# Fitting an antibody Fv to a Katanobacteria ATPase

This site on an ATPase from Katanobacteria posed a mixed chemical problem: a small hydrophobic helical patch lay among acidic side chains and loops bearing histidine, cysteine and lysine. A binder had to cover nonpolar surface while accommodating both kinds of charge.

Target sequence: MQELVKLKISGMHCASCAILIKDELGEVKGASNVKVDAKSGEGSVMLDTDIANVNDLLIAVEKAGYKAVVND

Starting Fv: VH: EVQLLESGGGLVQPGGSLRLSCAASGFTLDKFGVSWVRQAPGKGLEWVSTIIGKKASKYDAESVKGRFTISRDNSKNTLYLQMNSLRAEDTAVYYCAKHSGGIGVPGGGEGMDPWGQGTLVTVSS VL: QSALTQPRSVSGSPGQSVTISCTGTRSDVIGNAFVSWYQQHPGKAPKVIIYDETKRASGVPDRFSGSKSGNTASLTISGLQAEDEADYYCSASKEGRSLFGGGTKVTVL

The two are predicted to dock like this:
């Protein structure tokens, strides 16, 4: 089942940071349509909840060296 | 110690081609953004091209789009700029520069640090 | 013409303050971007001094400060010293792209 997951990501001080994080989130199996805005810290991911869960997204961001929480 | 060393500059005729290299040490290229920035003699800085991350996302300035290609070889930790269809206005010192922010580097910012020493490209008949 | 406008030159006496503006030619150029400032002495590569609008790079003295308001970013050098005589560039970066201003020559009188 596809769910839109909204994230609040902190620690992004650069435009290239957003692209790096977007790539890391896109590597999560079941994640698609990844969007990350560096200035606002807002992100969104379409997640297939039959394959992965929200915590897999949070772990991916943390492994990249940043922090994320679910927003909404 | 993070270092960048450009090479491959020289004199070339209009319409010619040249490939620049930027040897990186002290960091892994595919965990960061890395840019080429040029400076014509007596002029200001002009961003040329950027390559970012493991997926090698590429961005080019409109002035060089279709003529220049940024690339890298991760096994040699080396960045390249292939310059084709060169024009007199491409004459400049070409710098490579590392973006401070990267994968696994918290607190890094947008600033480009460090820069290489530059390599001169002269396009003249 | 550059999408980021800087004054061509500014000058000040030792100990005084100078401010360099960096304004986008459209209202959305600076406001949605990350702004950095670079110092370049003659014959040298640029060196970042301010990033993320207000943050000083490592080793940069307190007399350098940055700000952003609306579509304008500013670099202020207080307590001007002879070694501050250099060219200064602002940059605005977003979505993998960067723009540089035309540069400002700072002269110490």
């Amino acid at each position: 089942m596809q769910e839109l997951v909204k994230l609040k990501i902190s620690g992004m001080h650069c435009a290239s940071c957003a692209i790096l994080i977007k790539d890391e989130l896109g590597e999560v199996k079941g994640a698609s349509n990844v969007k990350v805005d560096a200035k606002s810290g807002e992100g969104s991911v379409m997640l297939d909840t039959d394959i992965a869960n929200v915590n897999d997204l949070l772990i991916a961001v943390e492994k990249a060296g940043y922090k994320a929480v679910v927003n909404d | 110690e993070v270092q960048l060393l450009e090479s491959g500059g020289g004199l070339v005729q209009p319409g010619g081609s040249l490939r620049l290299s930027c040897a990186a040490s002290g960091f892994t290229l595919d965990k960061f953004g890395v840019s080429w920035v040029r400076q014509a003699p007596g002029k200001g800085l002009e961003w040329v091209s950027t390559i970012i991350g493991k997926k090698a996302s590429k961005y080019d300035a409109e002035s060089v789009k279709g003529r220049f290609t940024i690339s890298r070889d991760n096994s040699k930790n080396t960045l390249y700029l292939q310059m084709n269809s060169l024009r007199a206005e491409d004459t400049a010192v070409y710098y490579c520069a590392k973006h401070s922010g990267g994968i696994g580097v918290p607190g890094g910012g947008e600033g480009m640090d460090p820069w290489g020493q530059g390599t001169l490209v002269t396009v003249s008949s | 013409q550059s999408a980021l406008t800087q004054p061509r030159s500014v000058s000040g006496s030792p100990g005084q303050s100078v401010t360099i503006s960096c304004t986008g030619t459209r209202s959305d150029v600076i406001g949605n971007a990350f702004v950095s400032w670079y110092q370049q002495h003659p014959g040298k590569a640029p060196k970042v001094i301010i990033y993320d609008e207000t943050k000083r790079a490592s080793g940069v003295p307190d007399r350098f400060s940055g700000s952003k308001s609306g579509n304008t970013a500013s670099l202020t050098i207080s307590g001007l010293q002879a070694e501050d005589e250099a060219d200064y560039y602002c940059s605005a970066s977003k979505e993998g792209r960067s723009l540089f201003g035309g540069g400002t020559k700072v002269t110490v009188l």

All structures and binding outcomes here were computed, with no affinity measurements behind them. H: and L: mark the binder's heavy and light chains, and unprefixed residues belong to the target. Numbering is sequential along each chain.

## 1. H:G102F and H:G108Q

In CDR-H3, the H:G102 backbone hydrogen-bonded to Y66, and H:G108 grazed H13. Computed binding went down with this pair, so the start remained the working design. H:F102 met A64 but lost the Y66 bond, and H:Q108 found no steady partner. H:H99 released S16, and H:I103 left L20 and E24, suggesting a distorted loop.

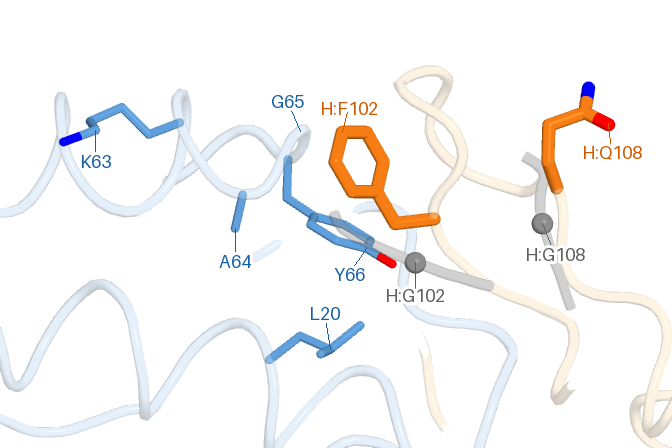
H:G102F and H:G108Q near A64 and Y66, with old side chains gray, new ones orange and target residues blue. Only one of the repeated predictions is pictured each time, with dashes for its possible hydrogen bonds; some don't hold up in repeat predictions, and the text doesn't count them.

## 2. H:Y59L and L:G96Y

H:Y59 in CDR-H2 rested against I19, which L:G96 in CDR-L3 just reached. The variant came out far behind in the prediction. It could not be placed reliably, perhaps owing to the lost ring, crowding by the new tyrosine, or both.

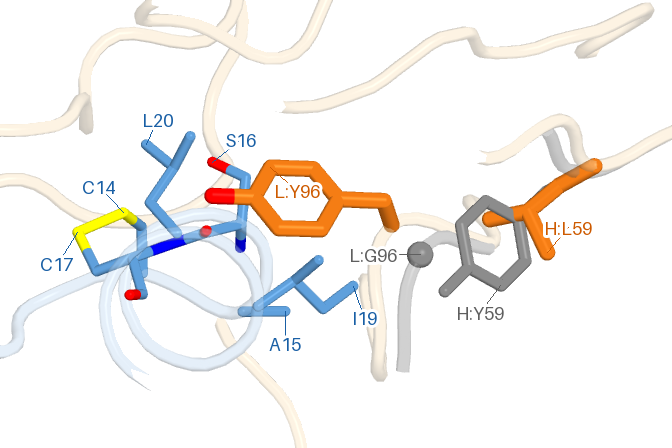
H:Y59L and L:G96Y, overlaid on the earlier pose, near A15, S16 and I19.

## 3. L:F34I

The CDR-L1 ring of L:F34 lay against H13, C14, A15, A38 and K39. Isoleucine was predicted to diminish binding. It kept only C14, and the L:D52 salt bridge to K39 disappeared. A shorter, branched side chain apparently could not span both target loops.

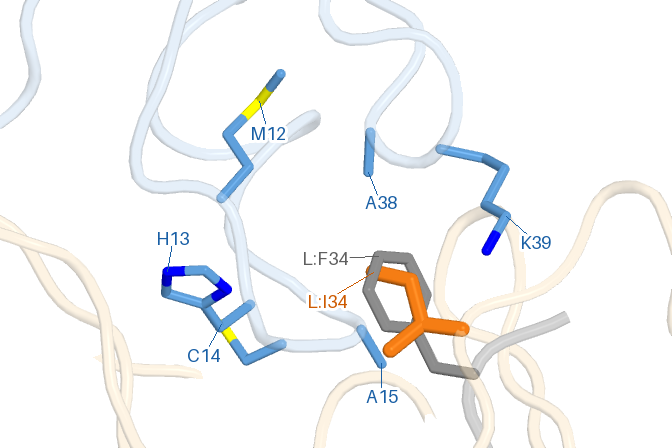
L:F34I beside H13, C14, A15, A38 and K39.

## 4. L:G96S

L:G96 sat at the edge of I19. With serine, predicted affinity was essentially unchanged, and the working design kept glycine. The new side chain brushed A15, S16 and I19, seemingly fitting without adding useful contact.

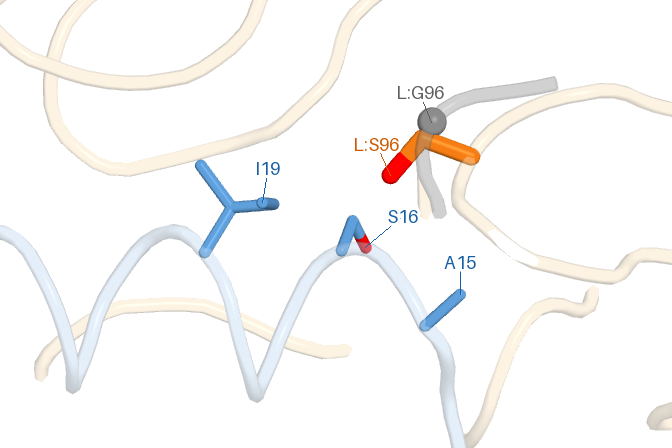
L:G96S near A15, S16 and I19.

## 5. H:K54F and H:G104L

H:K54 in CDR-H2 had no steady target contact, while H:G104 in CDR-H3 shared a backbone hydrogen bond with A64. Predicted affinity increased, and both substitutions entered the working design. H:F54 lay against D23 and E27, H:L104 kept the bond and added packing against A64, and H:P106 reached G65 and Y66. Greater surface burial probably helped, though neither substitution was tested alone.

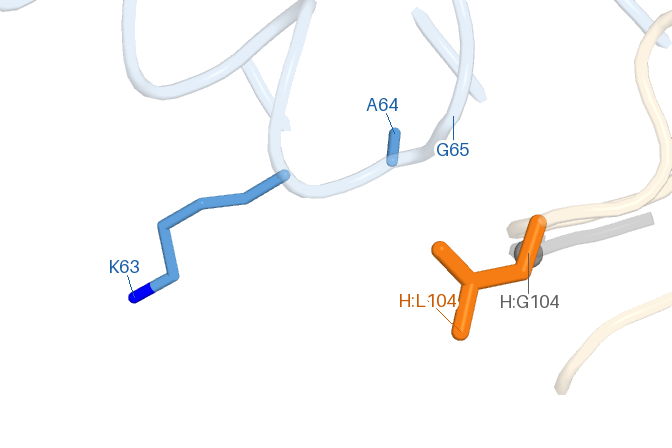
H:G104L beside K63, A64 and G65.

## 6. H:Y59N

H:Y59 covered the helical residue I19. The asparagine variant scored far below the working design in predicted binding and gave no dependable pose. A short polar amide was probably a poor replacement for a broad ring against this hydrophobic side chain.

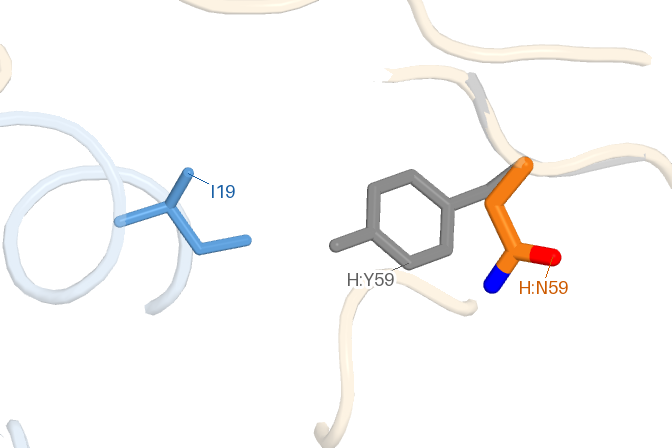
H:Y59N near I19, overlaid on the earlier pose.

## 7. H:E110W and L:Y51R

H:E110 in CDR-H3 contacted C14 and A15 and hydrogen-bonded to the backbones of H13 and A15. Framework residue L:Y51 had no steady partner. Computed binding went down sharply. With the complex unresolved, tryptophan's bulk and the shift toward positive charge were both possible causes.

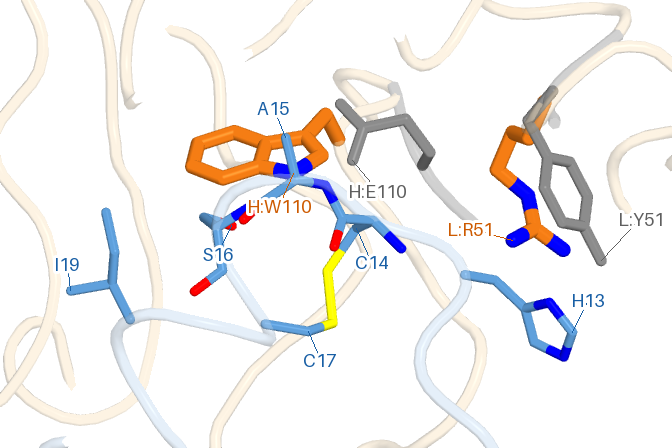
H:E110W and L:Y51R, overlaid on the earlier pose, near H13, C14 and A15.

## 8. H:G101E

H:G101 in CDR-H3 lightly touched C14, S16, C17 and L20. Glutamate was predicted to diminish binding greatly. It only skimmed C14, L20 and Y66, and although H:K55 gained packing against E27, H:I103 lost L20, E24 and A64. The space seemed too tight and nonpolar for a carboxylate.

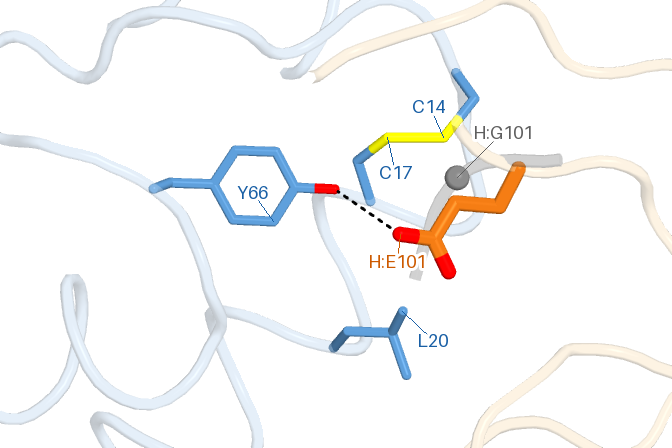
H:G101E among C14, C17, L20 and Y66.

## 9. H:G102R and L:N32S

H:G102 bonded to Y66 through its backbone, and L:N32 in CDR-L1 leaned on K39. Predicted affinity decreased steeply. H:R102 made no lasting contact, L:S32 scarcely reached K39, H:I103 left E24 and A64, and H:L104 lost its A64 bond. As in variant 1, the loop may have needed glycine, although a second substitution clouded both results.

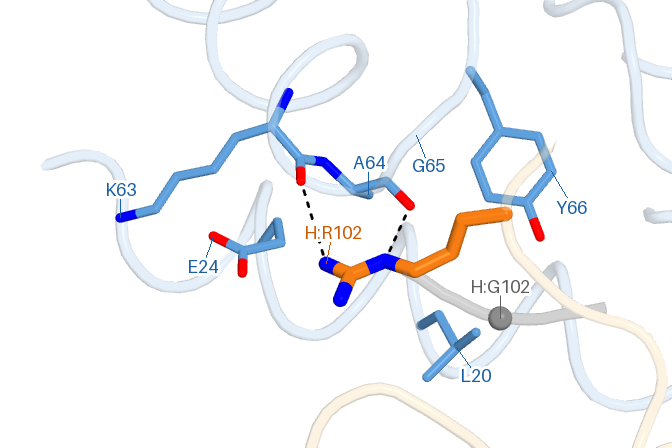
H:G102R near L20, E24, A64 and Y66.

## 10. H:F54N and L:F34S

H:F54 lay over D23 and E27, while L:F34 bridged the H13 and K39 loops. The prediction put this variant far behind, without a reliable binding mode. Given variant 3, losing the light-chain ring probably contributed.

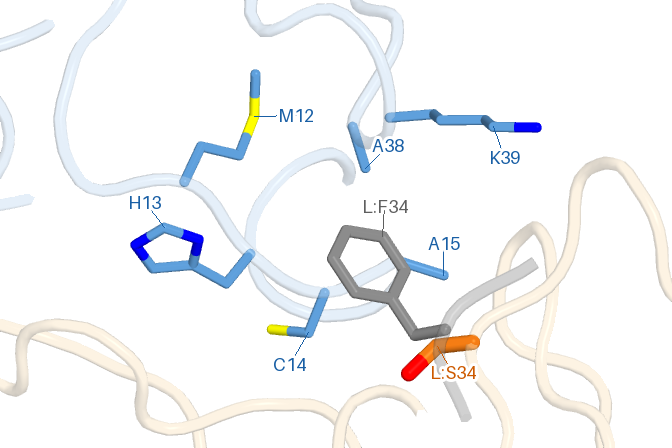
L:F34S near H13, C14, A15, A38 and K39.

## 11. H:F54D and H:Y59W

In CDR-H2, H:F54 contacted D23 and E27, and H:Y59 contacted I19. Computed binding went down. H:W59 still covered I19, joined by L:E95, but H:D54 sat near the acidic D23 and E24, and H:E110 lost contacts with H13, C14 and A15. Charge repulsion was a plausible cause, though tryptophan could have shared the blame.

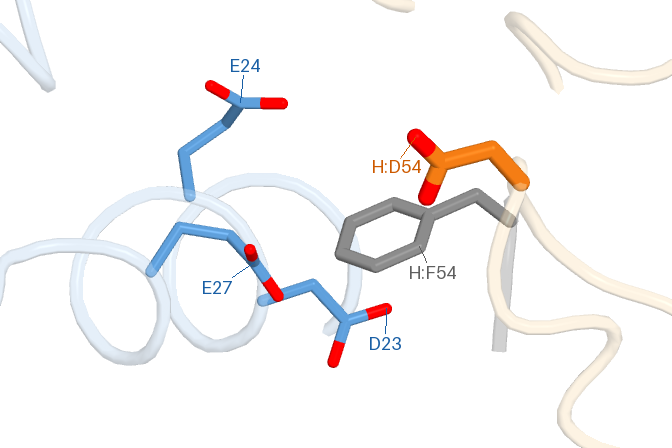
H:F54D beside D23, E24 and E27.

## 12. H:G33F

H:G33 in CDR-H1 had no consistent contact with the target. Phenylalanine there greatly decreased predicted affinity. No trustworthy pose emerged to explain this, but the ring may have crowded neighboring binder loops.

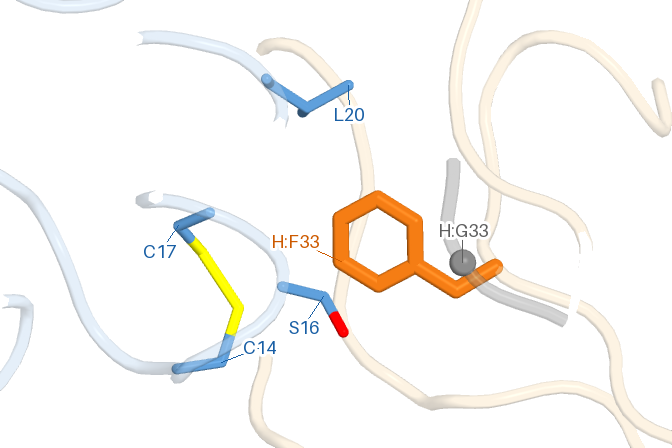
H:G33F near C14, S16, C17 and L20.

## 13. L:A33F

The backbone of L:A33 in CDR-L1 hydrogen-bonded to K39. Phenylalanine was predicted to boost binding and was carried forward. That bond persisted, while CDR-H3 changed partners: H:I103 and H:L104 made backbone bonds with G65, H:L104 also nestled against it, and H:I103 left L20, E24 and A64. The ring gained no target contact, so its effect was presumably indirect.

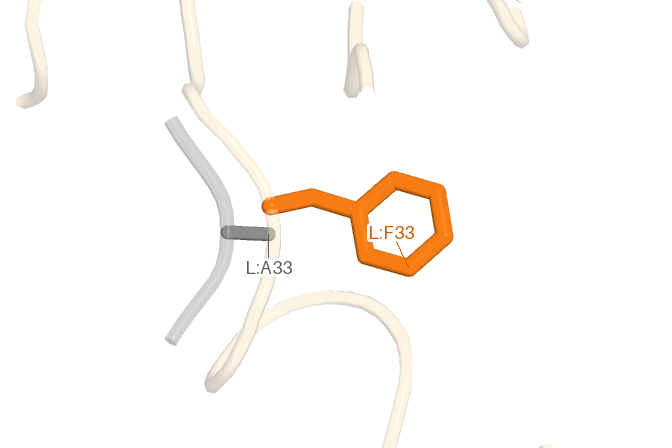
L:A33F, with no target residue close enough to draw.

## 14. L:F34A

L:F34 still spanned H13, C14, A15, A38 and K39. With alanine, computed binding went far down, and the Fv had no convincing placement. Like the isoleucine and serine variants, this suggested that the site needed the ring's full breadth.

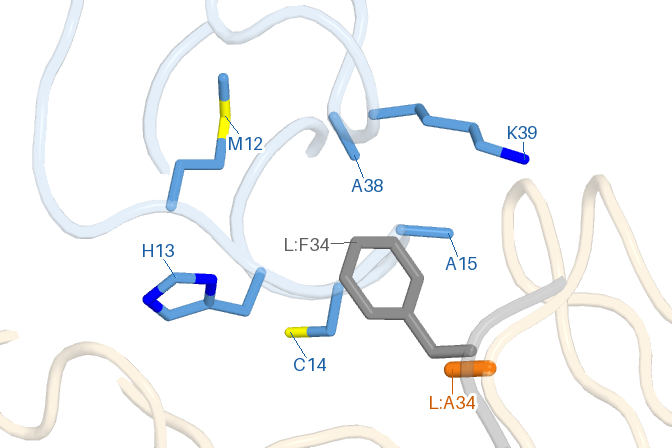
L:F34A beside H13, C14, A15, A38 and K39.

## 15. L:K55I

L:K55 in CDR-L2 rested against H13. The isoleucine variant came out ahead in the prediction and became the working design. It touched the same histidine, so contacts alone did not explain the gain. An uncharged side chain may have been cheaper to bury there.

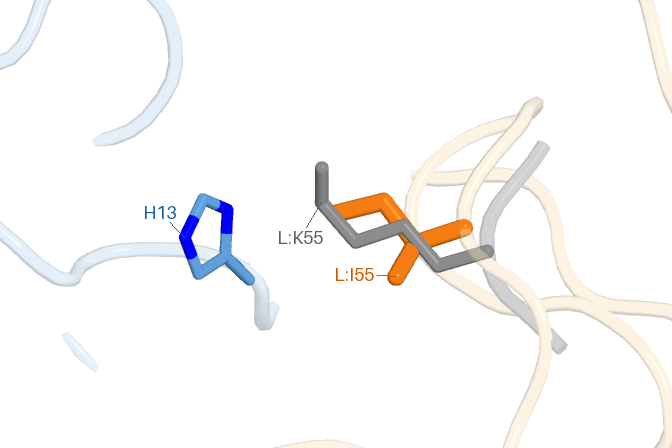
L:K55I next to H13.

## 16. H:G33D

H:G33 now lay just within reach of S16. Aspartate scored far below glycine in predicted binding. It hydrogen-bonded to S16, but the pose shifted: H:I52 lost L20, H:F54 traded E24 and E27 for L20, and H:E110 picked up C14 and A15. Together with variant 12, this implied little room for a side chain.

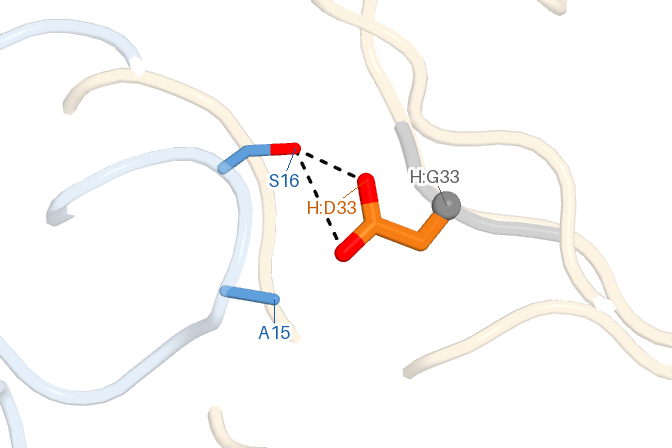
H:G33D near A15 and S16, with the old binder overlaid on the new pose.

## 17. L:F33W and L:S93F

L:F33 by now only grazed K39, as L:S93 in CDR-L3 did A15. Enlarging both was predicted to diminish binding severely. The pose was too uncertain to interpret, although crowding at either position was conceivable.

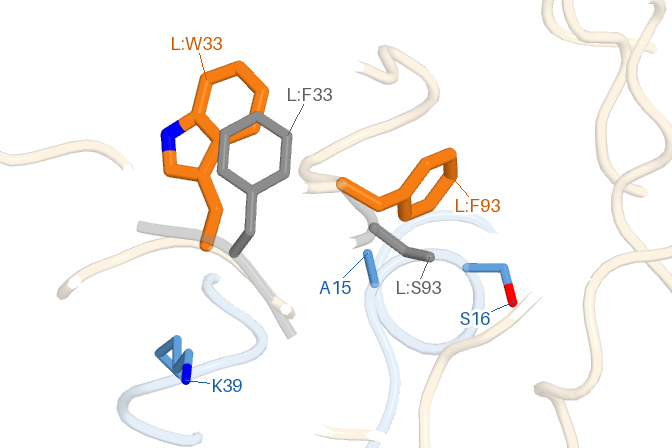
L:F33W and L:S93F near A15, S16 and K39.

## The final design and what the target favors

Variant 15 was the best overall. Carrying H:K54F, H:G104L, L:A33F and L:K55I, it came out far ahead of the start in predicted binding, with a confidently modelled interface.

Final Fv: VH: EVQLLESGGGLVQPGGSLRLSCAASGFTLDKFGVSWVRQAPGKGLEWVSTIIGFKASKYDAESVKGRFTISRDNSKNTLYLQMNSLRAEDTAVYYCAKHSGGILVPGGGEGMDPWGQGTLVTVSS VL: QSALTQPRSVSGSPGQSVTISCTGTRSDVIGNFFVSWYQQHPGKAPKVIIYDETIRASGVPDRFSGSKSGNTASLTISGLQAEDEADYYCSASKEGRSLFGGGTKVTVL

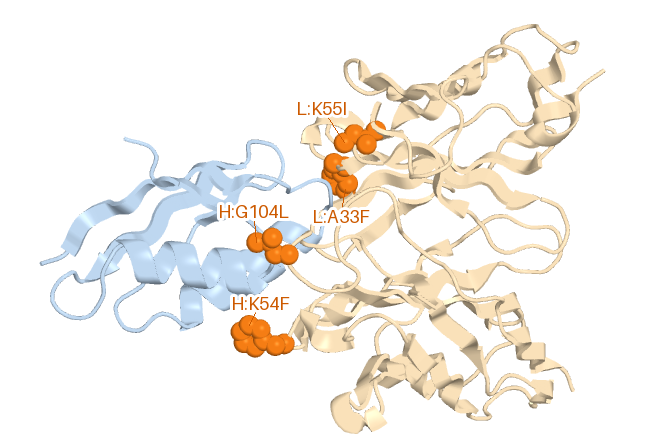
The final complex, with the target pale blue, the binder pale orange and side chains changed from the start as orange spheres.

The predictions favored broad rings across the site: L:F34 between the H13 and K39 loops, H:Y59 on I19, and H:F54 along D23, E24 and E27. They also favored aliphatic side chains, with L:I55 against H13 and H:L104 against E62, G65, Y66 and K67, although H:F54 and H:L104 earned their gain as a pair. L:F33 seemed to help indirectly.

Retained contacts carried the rest of the modelled interface. H:I52 covered S16, I19 and L20, H:H99 hydrogen-bonded to S16, and the CDR-H3 backbone bonded to G65 and Y66. Salt bridges joined H:K55 to E27, and L:D52 and L:E53 to K39.

The predictions favored keeping glycine at H:G33, H:G101 and probably H:G102. They argued against shrinking L:F34 or H:Y59 and, less certainly, against an acid facing D23 and E24 or bulky replacements for H:E110 and L:S93.